User: My target is the putative arsenical resistance operon repressor ArsR2 from Halobacterium salinarum: MVQDATADGVMDASDACCAPPGNVDSDAMATDLQVLSAMGNDTRYELLRRIANADDGVCVCDLEATVGVSQSAVSQALSRLYTAGLVTRRKEGSWRYYEPTETTEVLLETLDDLRGNHE

My starting design is a 67-residue minibinder: SVQDIKDMFNMLIYLISLAKTPKQVRQLANLNFAVKMHVRKEGLQNDPDIKAFVKTAEDALAEKESQ

Here is the predicted structure of the unmutated complex.
Amino acid sequence: MVQDATADGVMDASDACCAPPGNVDSDAMATDLQVLSAMGNDTRYELLRRIANADDGVCVCDLEATVGVSQSAVSQALSRLYTAGLVTRRKEGSWRYYEPTETTEVLLETLDDLRGNHE
Amino acid sequence: SVQDIKDMFNMLIYLISLAKTPKQVRQLANLNFAVKMHVRKEGLQNDPDIKAFVKTAEDALAEKESQ
């Protein structure tokens, strides 16, 4: 049964020409993919949660102390989150601080709501 | 890159597992389509790890859509 679905597209009903036909804004799609990629890594996701859960901006050194990876790995992860529009950064004196963007706050709240809705 | 696409699928598959309504499933199917278009744009549709992720995401969506 399952092996012949290829020709009629049952298994390939998702084949490229039969994918959902909705029109997409190519800029919005690229942004969505950057967000997915940025959030789909354990270290980047943990950093994002810690930044979002802080009452105020989080200094890079505090983040480095908590995640157990090298300084360069933290720097790369934060750069990926920044490029994806998930965090902003600011400088106070010689210190660099990170804060969540509105996008991050909405996304993480949505995930929390989904998990909490199983009570 | 291959790793970026794997990270995209990691998050996508997680979101699919959380989906509760037909609207959410439809939105995630649209997002899956966007990731698959990106795979083709990168020329990576034949990478075995990526093919496995595509199958996992599509199986998860199909289960949600038929349930």
């Amino acid at each position: 049964m399952v092996q012949d679905a290829t020709a009629d597209g049952v298994m390939d009903a998702s084949d490229a020409c039969c994918a959902p036909p909705g029109n997409v804004d190519s800029d919005a799609m690229a942004t969505d993919l950057q967000v997915l990629s940025a959030m789909g890594n354990d270290t980047r996701y943990e950093l994002l949660r810690r930044i979002a859960n802080a009452d105020d901006g989080v200094c890079v050194c505090d983040l480095e102390a908590t995640v157990g990876v090298s300084q360069s790995a933290v720097s790369q992860a934060l750069s990926r989150l920044y490029t994806a529009g998930l965090v902003t950064r600011r400088k106070e004196g010689s210190w660099r601080y990170y804060e969540p963007t509105e996008t991050t706050e909405v996304l993480l709240e949505t995930l929390d709501d989904l998990r909490g809705n199983h009570e | 890159s291959v790793q970026d696409i794997k990270d995209m699928f990691n998050m996508l598959i997680y979101l699919i597992s959380l989906a509760k309504t037909p609207k959410q499933v439809r939105q995630l199917a649209n997002l899956n389509f966007a990731v698959k278009m990106h795979v083709r744009k990168e020329g990576l549709q034949n990478d075995p790890d990526i093919k496995a992720f595509v199958k996992t995401a599509e199986d998860a969506l199909a289960e949600k859509e038929s349930q």

How does it sit?

Expert: All structures and binding outcomes here are computed predictions, not measurements. On the binder's first helix, D4 and D7 form salt bridges with target R80 and R44, respectively. M8 nestles against target L33, L36 and S37, M11 against L36, M39 and L111, and Y14 hydrogen-bonds to target R115. The second helix covers target M29, L33 and L36. This design is the first reference, meaning the best so far.

User: Does M to Q at position 8 damage the interface?

Expert: Yes, predicted binding suffers greatly. No reliable pose remains. Glutamine is similar in length to methionine, but its polar amide probably suits target L33 and L36 poorly.

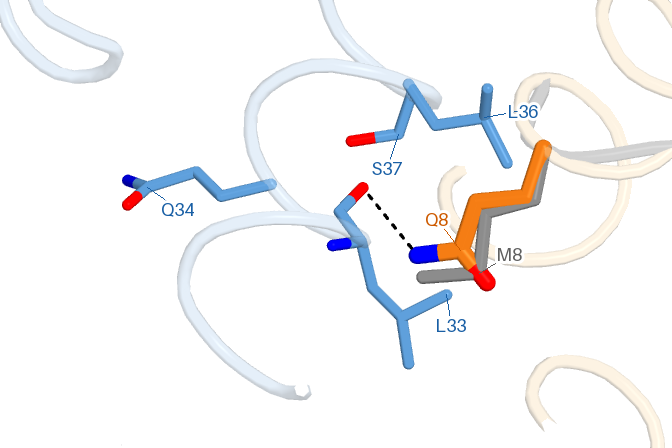
M to Q at position 8, old binder overlaid on the new pose, with the old side chain gray, the new orange, and target L33, Q34, L36 and S37 blue. These views use one predicted model apiece and draw its polar contacts as dashes; the text counts only contacts that most of the models share.

User: Do M to F at position 11, K to T at 20 and V to I at 35 make a poorer binder?

Expert: Yes, a poorer one is predicted. Binder F11 trades target L111 for G40, loop residue T20 exchanges a hydrogen bond to target L114's backbone for contact with H118, and I35 shifts from target L33 to L36. No single mutation can be blamed.

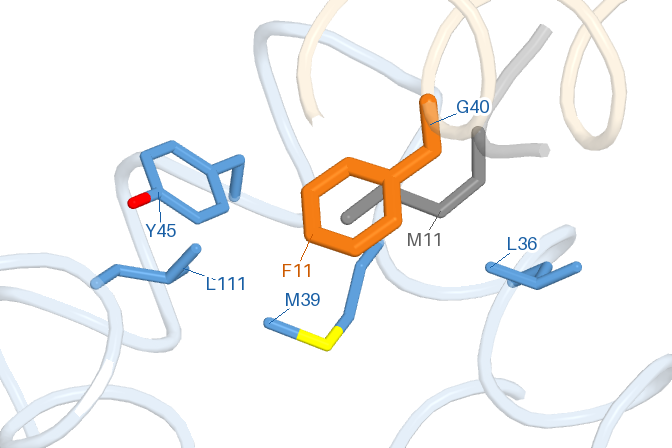
M to F at position 11, beside target L36, M39, G40, Y45 and L111.

User: Does L to F at position 12 enhance affinity?

Expert: No, predicted affinity is comparable. This first-helix leucine only grazes target L36, and phenylalanine finds no lasting partner. Contacts elsewhere come and go, and the reference stays.

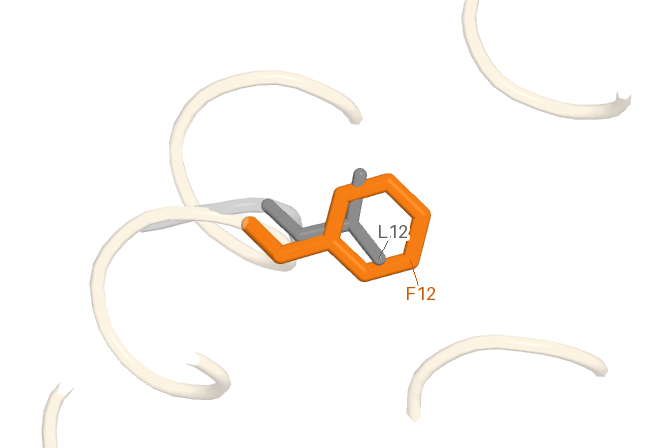
L to F at position 12, with no target residue close enough to draw.

User: Sort F to W at position 33: stronger, weaker or no change.

Expert: Stronger, as modelled, so it becomes the reference. This second-helix position had no stable contact, whereas tryptophan reaches target A19, P20, P21 and M29. Aromatic rings often pair well with prolines, though that need not explain the gain.

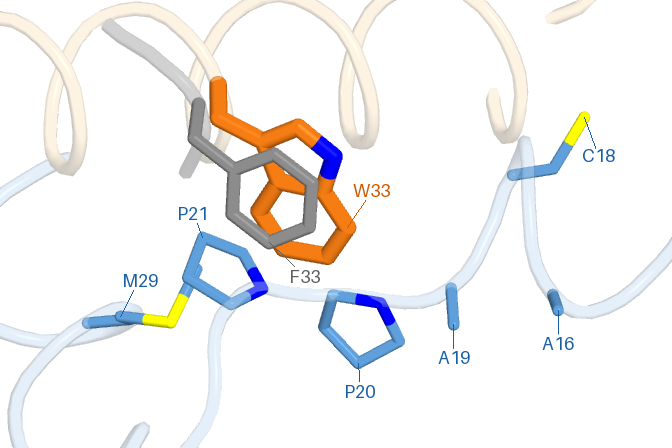
F to W at position 33, beside target A19, P20, P21 and M29.

User: Is the interface harmed by V to A at position 2, M to F at 11 and N to D at 46?

Expert: No, binding is predicted to benefit, and all three carry forward. Binder F11 keeps target L36 and M39 and adds G40 and Y45. Positions 2, in the first helix, and 46, in a loop, remain off the interface. This round cannot apportion credit.

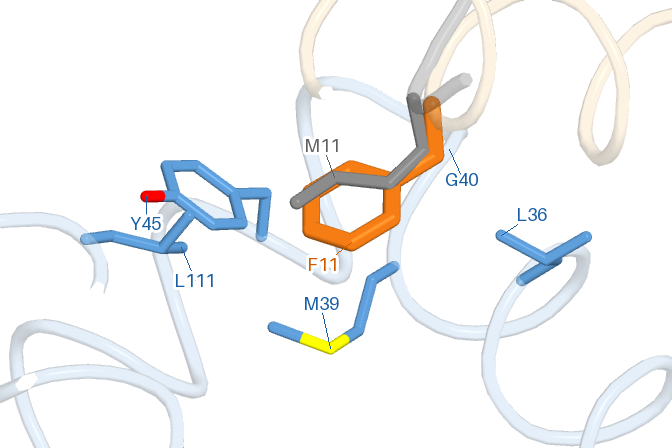
M to F at position 11, among target L36, M39, G40, Y45 and L111.

User: Is W to Y at position 33 poorer than the reference?

Expert: No, it is predicted to be equivalent. Tryptophan's contacts, now with target C18 and P20, disappear, as does binder Y14's with target L111. They appear dispensable here, though the reference keeps W33.

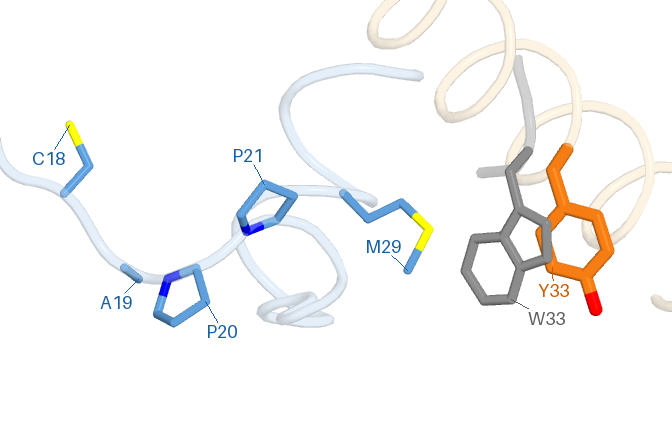
W to Y at position 33, near target C18, P20 and M29.

User: Does H to W at position 38 raise affinity?

Expert: No, computed affinity falls sharply. The second-helix histidine rests on target L33, while tryptophan instead meets A5, G9 and V10 near the target's N-terminus. The larger ring may not fit beside L33, and its new contacts do not compensate.

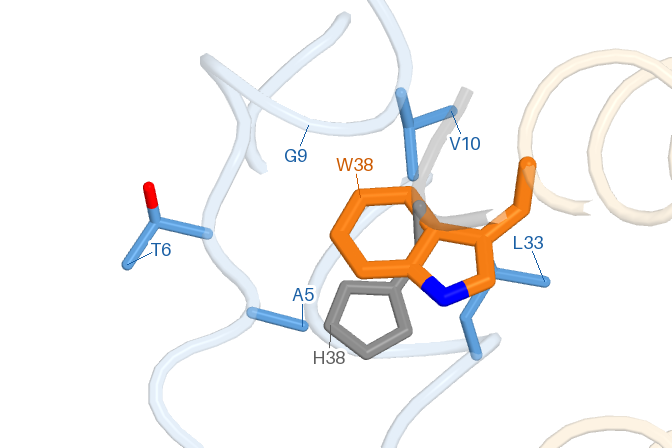
H to W at position 38, with target A5, G9, V10 and L33.

User: Is W to A at position 33 stronger, weaker or unchanged?

Expert: Unchanged, by prediction. Alanine loses target C18 and P20, binder M37 picks up target V24, and contacts with target Y45, L111 and L114 lapse. The reference stays, but apparently needs no ring here.

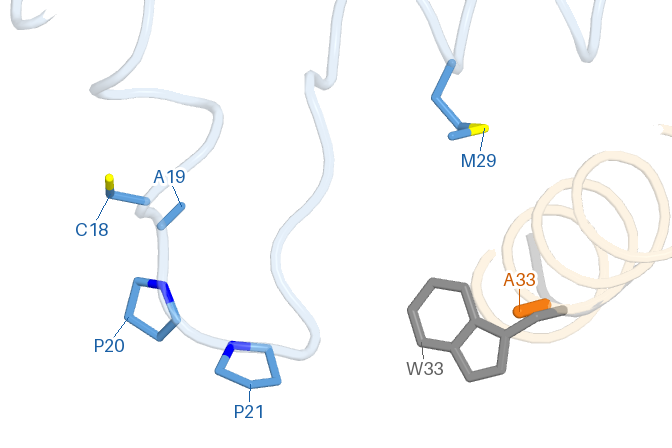
W to A at position 33, near target C18, P20 and M29.

User: Do D to S at position 4, M to Y at 8 and Y to W at 14 damage the interface?

Expert: Yes, modelled binding suffers badly, and the binder's placement becomes uncertain. Serine lacks the charge that paired with target R80, tyrosine adds bulk by target L33 and L36, and tryptophan replaces target R115's hydrogen-bond partner. Any could contribute.

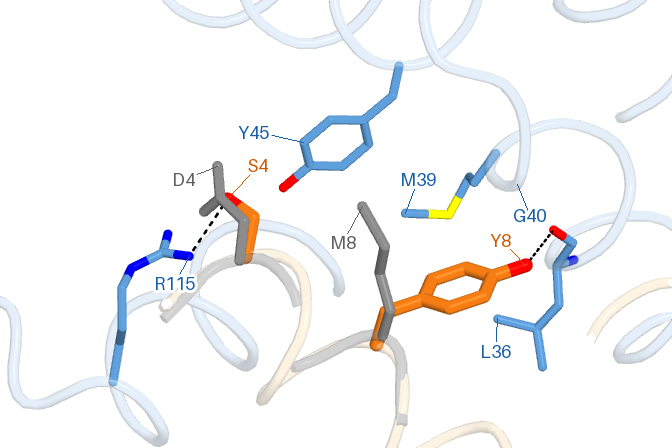
M to Y at position 8 and D to S at 4, old binder overlaid on the new pose, with target L36, M39, Y45 and R115.

User: Do M to Y at position 8, W to M at 33 and V to M at 35 give a poorer binder?

Expert: Yes, far poorer in the prediction, with no trustworthy pose. Binder M8 and V35 both leaned on target L33, and W33 on target C18 and P20. Y8, shared with the previous round, is a suspect.

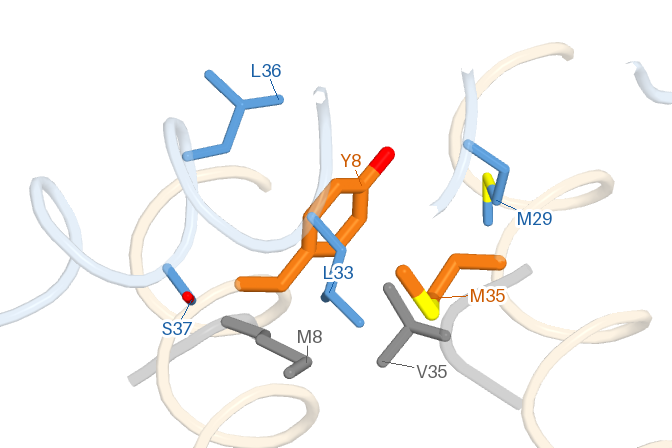
M to Y at position 8 and V to M at 35, beside target M29, L33, L36 and S37.

User: Does M to Y at position 8 alone enhance affinity?

Expert: No, predicted affinity is greatly diminished, and this mutation suffices to unsettle the pose. Since glutamine also fails, the site formed by target L33, L36 and S37 seems to need a side chain both nonpolar and slender.

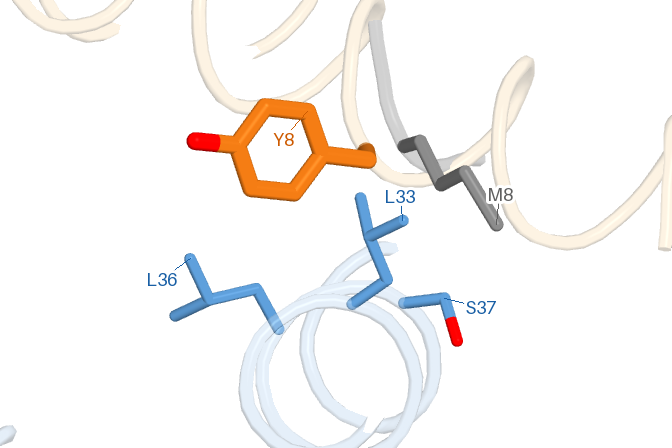
M to Y at position 8, beside target L33, L36 and S37.

User: Classify W to M at position 33, M to Q at 37 and P to E at 48: stronger, weaker or no change.

Expert: No change is predicted, so none is kept. Binder position 33 again lets go of target C18 and P20. Positions 37 and 48, in the second and third helices, hold no lasting target contact before or after.

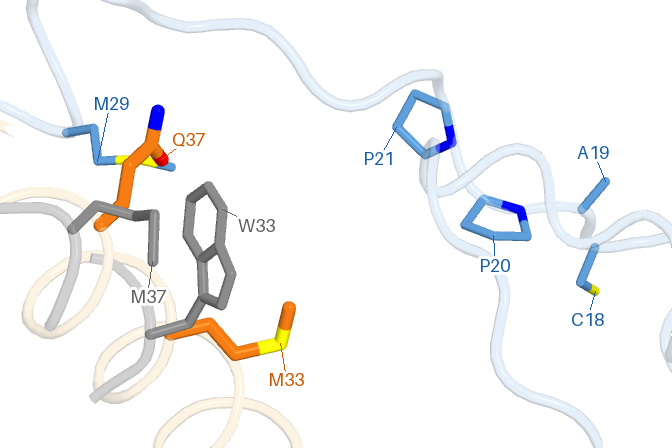
W to M at position 33 and M to Q at 37, near target C18, P20 and M29.

User: Does Q to H at position 24 hurt the interface?

Expert: No, predicted binding improves slightly, making this the reference. Either side chain at this second-helix position merely brushes target L114, and binder K20 loses its hydrogen bond to that residue's backbone. The contacts do not explain the gain.

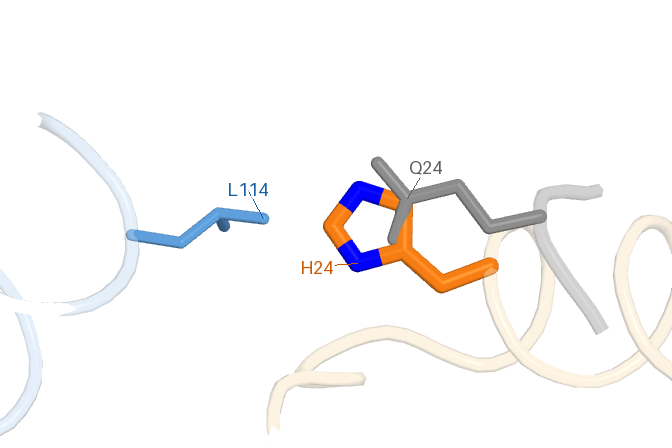
Q to H at position 24, beside target L114.

User: Is F to M at position 11 a poorer binder?

Expert: No, it is modelled as equivalent. Methionine retains target L36 and M39 but loses G40 and Y45, while contacts appear elsewhere with target D32, L114 and R115. Binder F11 stays, although the earlier gain cannot be credited to its ring alone.

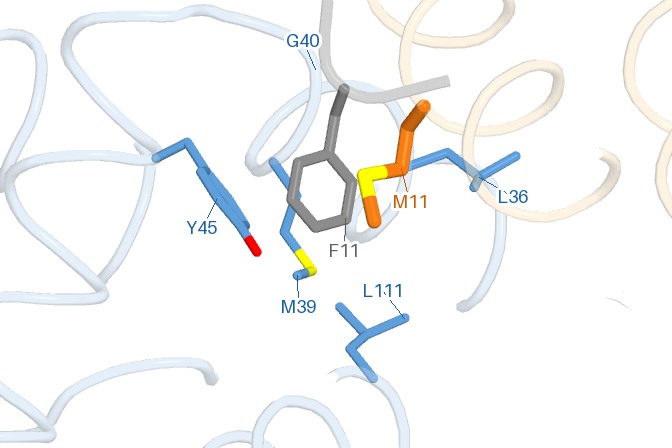
F to M at position 11, among target L36, M39, G40, Y45 and L111.

User: Do D to E at position 4, D to I at 7 and L to I at 15 improve affinity?

Expert: No, expected affinity drops steeply, leaving no dependable pose. Binder I7 cannot form the salt bridge to target R44, E4 lengthens target R80's partner, and I15 alters the branching where leucine skimmed target L36 and L111. Charge loss is a plausible cause, but is not isolated.

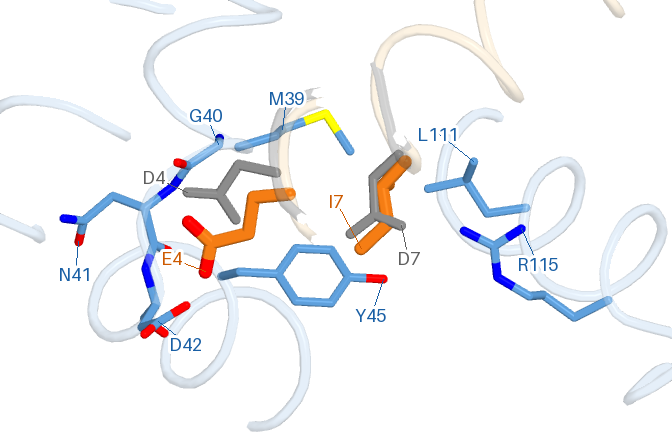
D to E at position 4 and D to I at 7, old binder overlaid on the new pose, with target M39, G40, N41 and D42.

User: Where does F to L at position 53 fall: stronger, weaker or no change?

Expert: No change in predicted binding, so it is not kept. Neither residue engages the target from this third-helix position. Elsewhere, binder H38 loses target L33, while contacts form with target L36, L114 and R115.

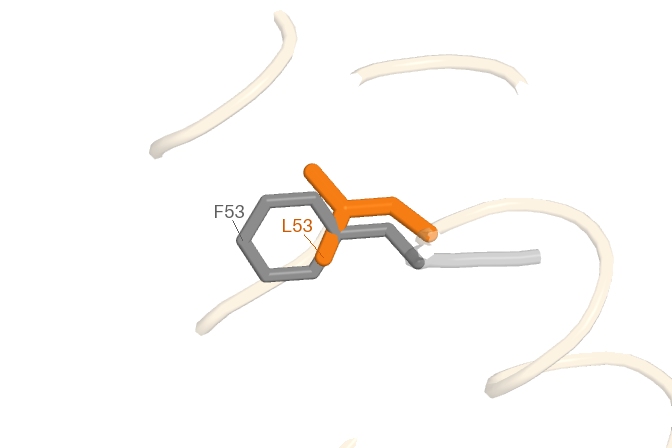
F to L at position 53, with no target residue near enough to show.

User: Which design is best overall?

Expert: The reference from round 13: SAQDIKDMFNFLIYLISLAKTPKHVRQLANLNWAVKMHVRKEGLQDDPDIKAFVKTAEDALAEKESQ

It carries A2, F11, H24, W33 and D46, has a confidently modelled interface, and is predicted to bind far better than the start.

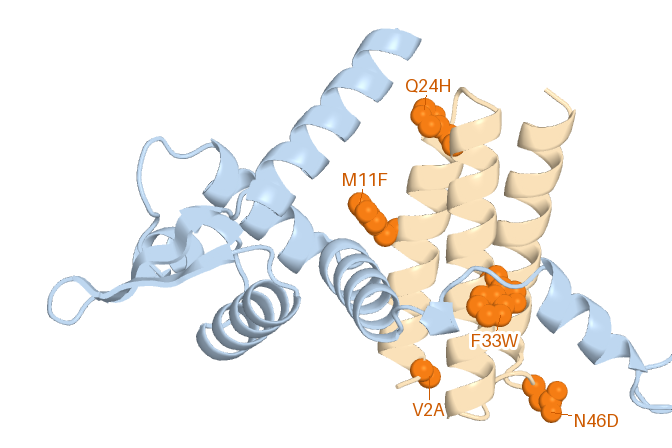
The final complex, target pale blue and binder pale orange, with side chains that differ from the start as orange spheres.

User: What does this target want from a binder?

Expert: The predictions favor a first helix combining acidic and hydrophobic side chains. That means aspartates at 4 and 7 facing target R80 and R44, flexible methionine at 8 against target L33 and L36, and phenylalanine or methionine at 11 over target L36 and M39. Binder Y14 and L18 extend the interface to target L111, L114 and R115. The evidence is firmest for M8, since D4, D7 and Y14 change only in combinations.

On the second helix, they favor L31, A34, V35 and H38 covering target M29, L33 and L36. Tryptophan at binder position 33 helps initially, but later proves replaceable.

They argue against polar or bulky residues at 8, tryptophan at 38 and, less certainly, altering the aspartates at 4 and 7.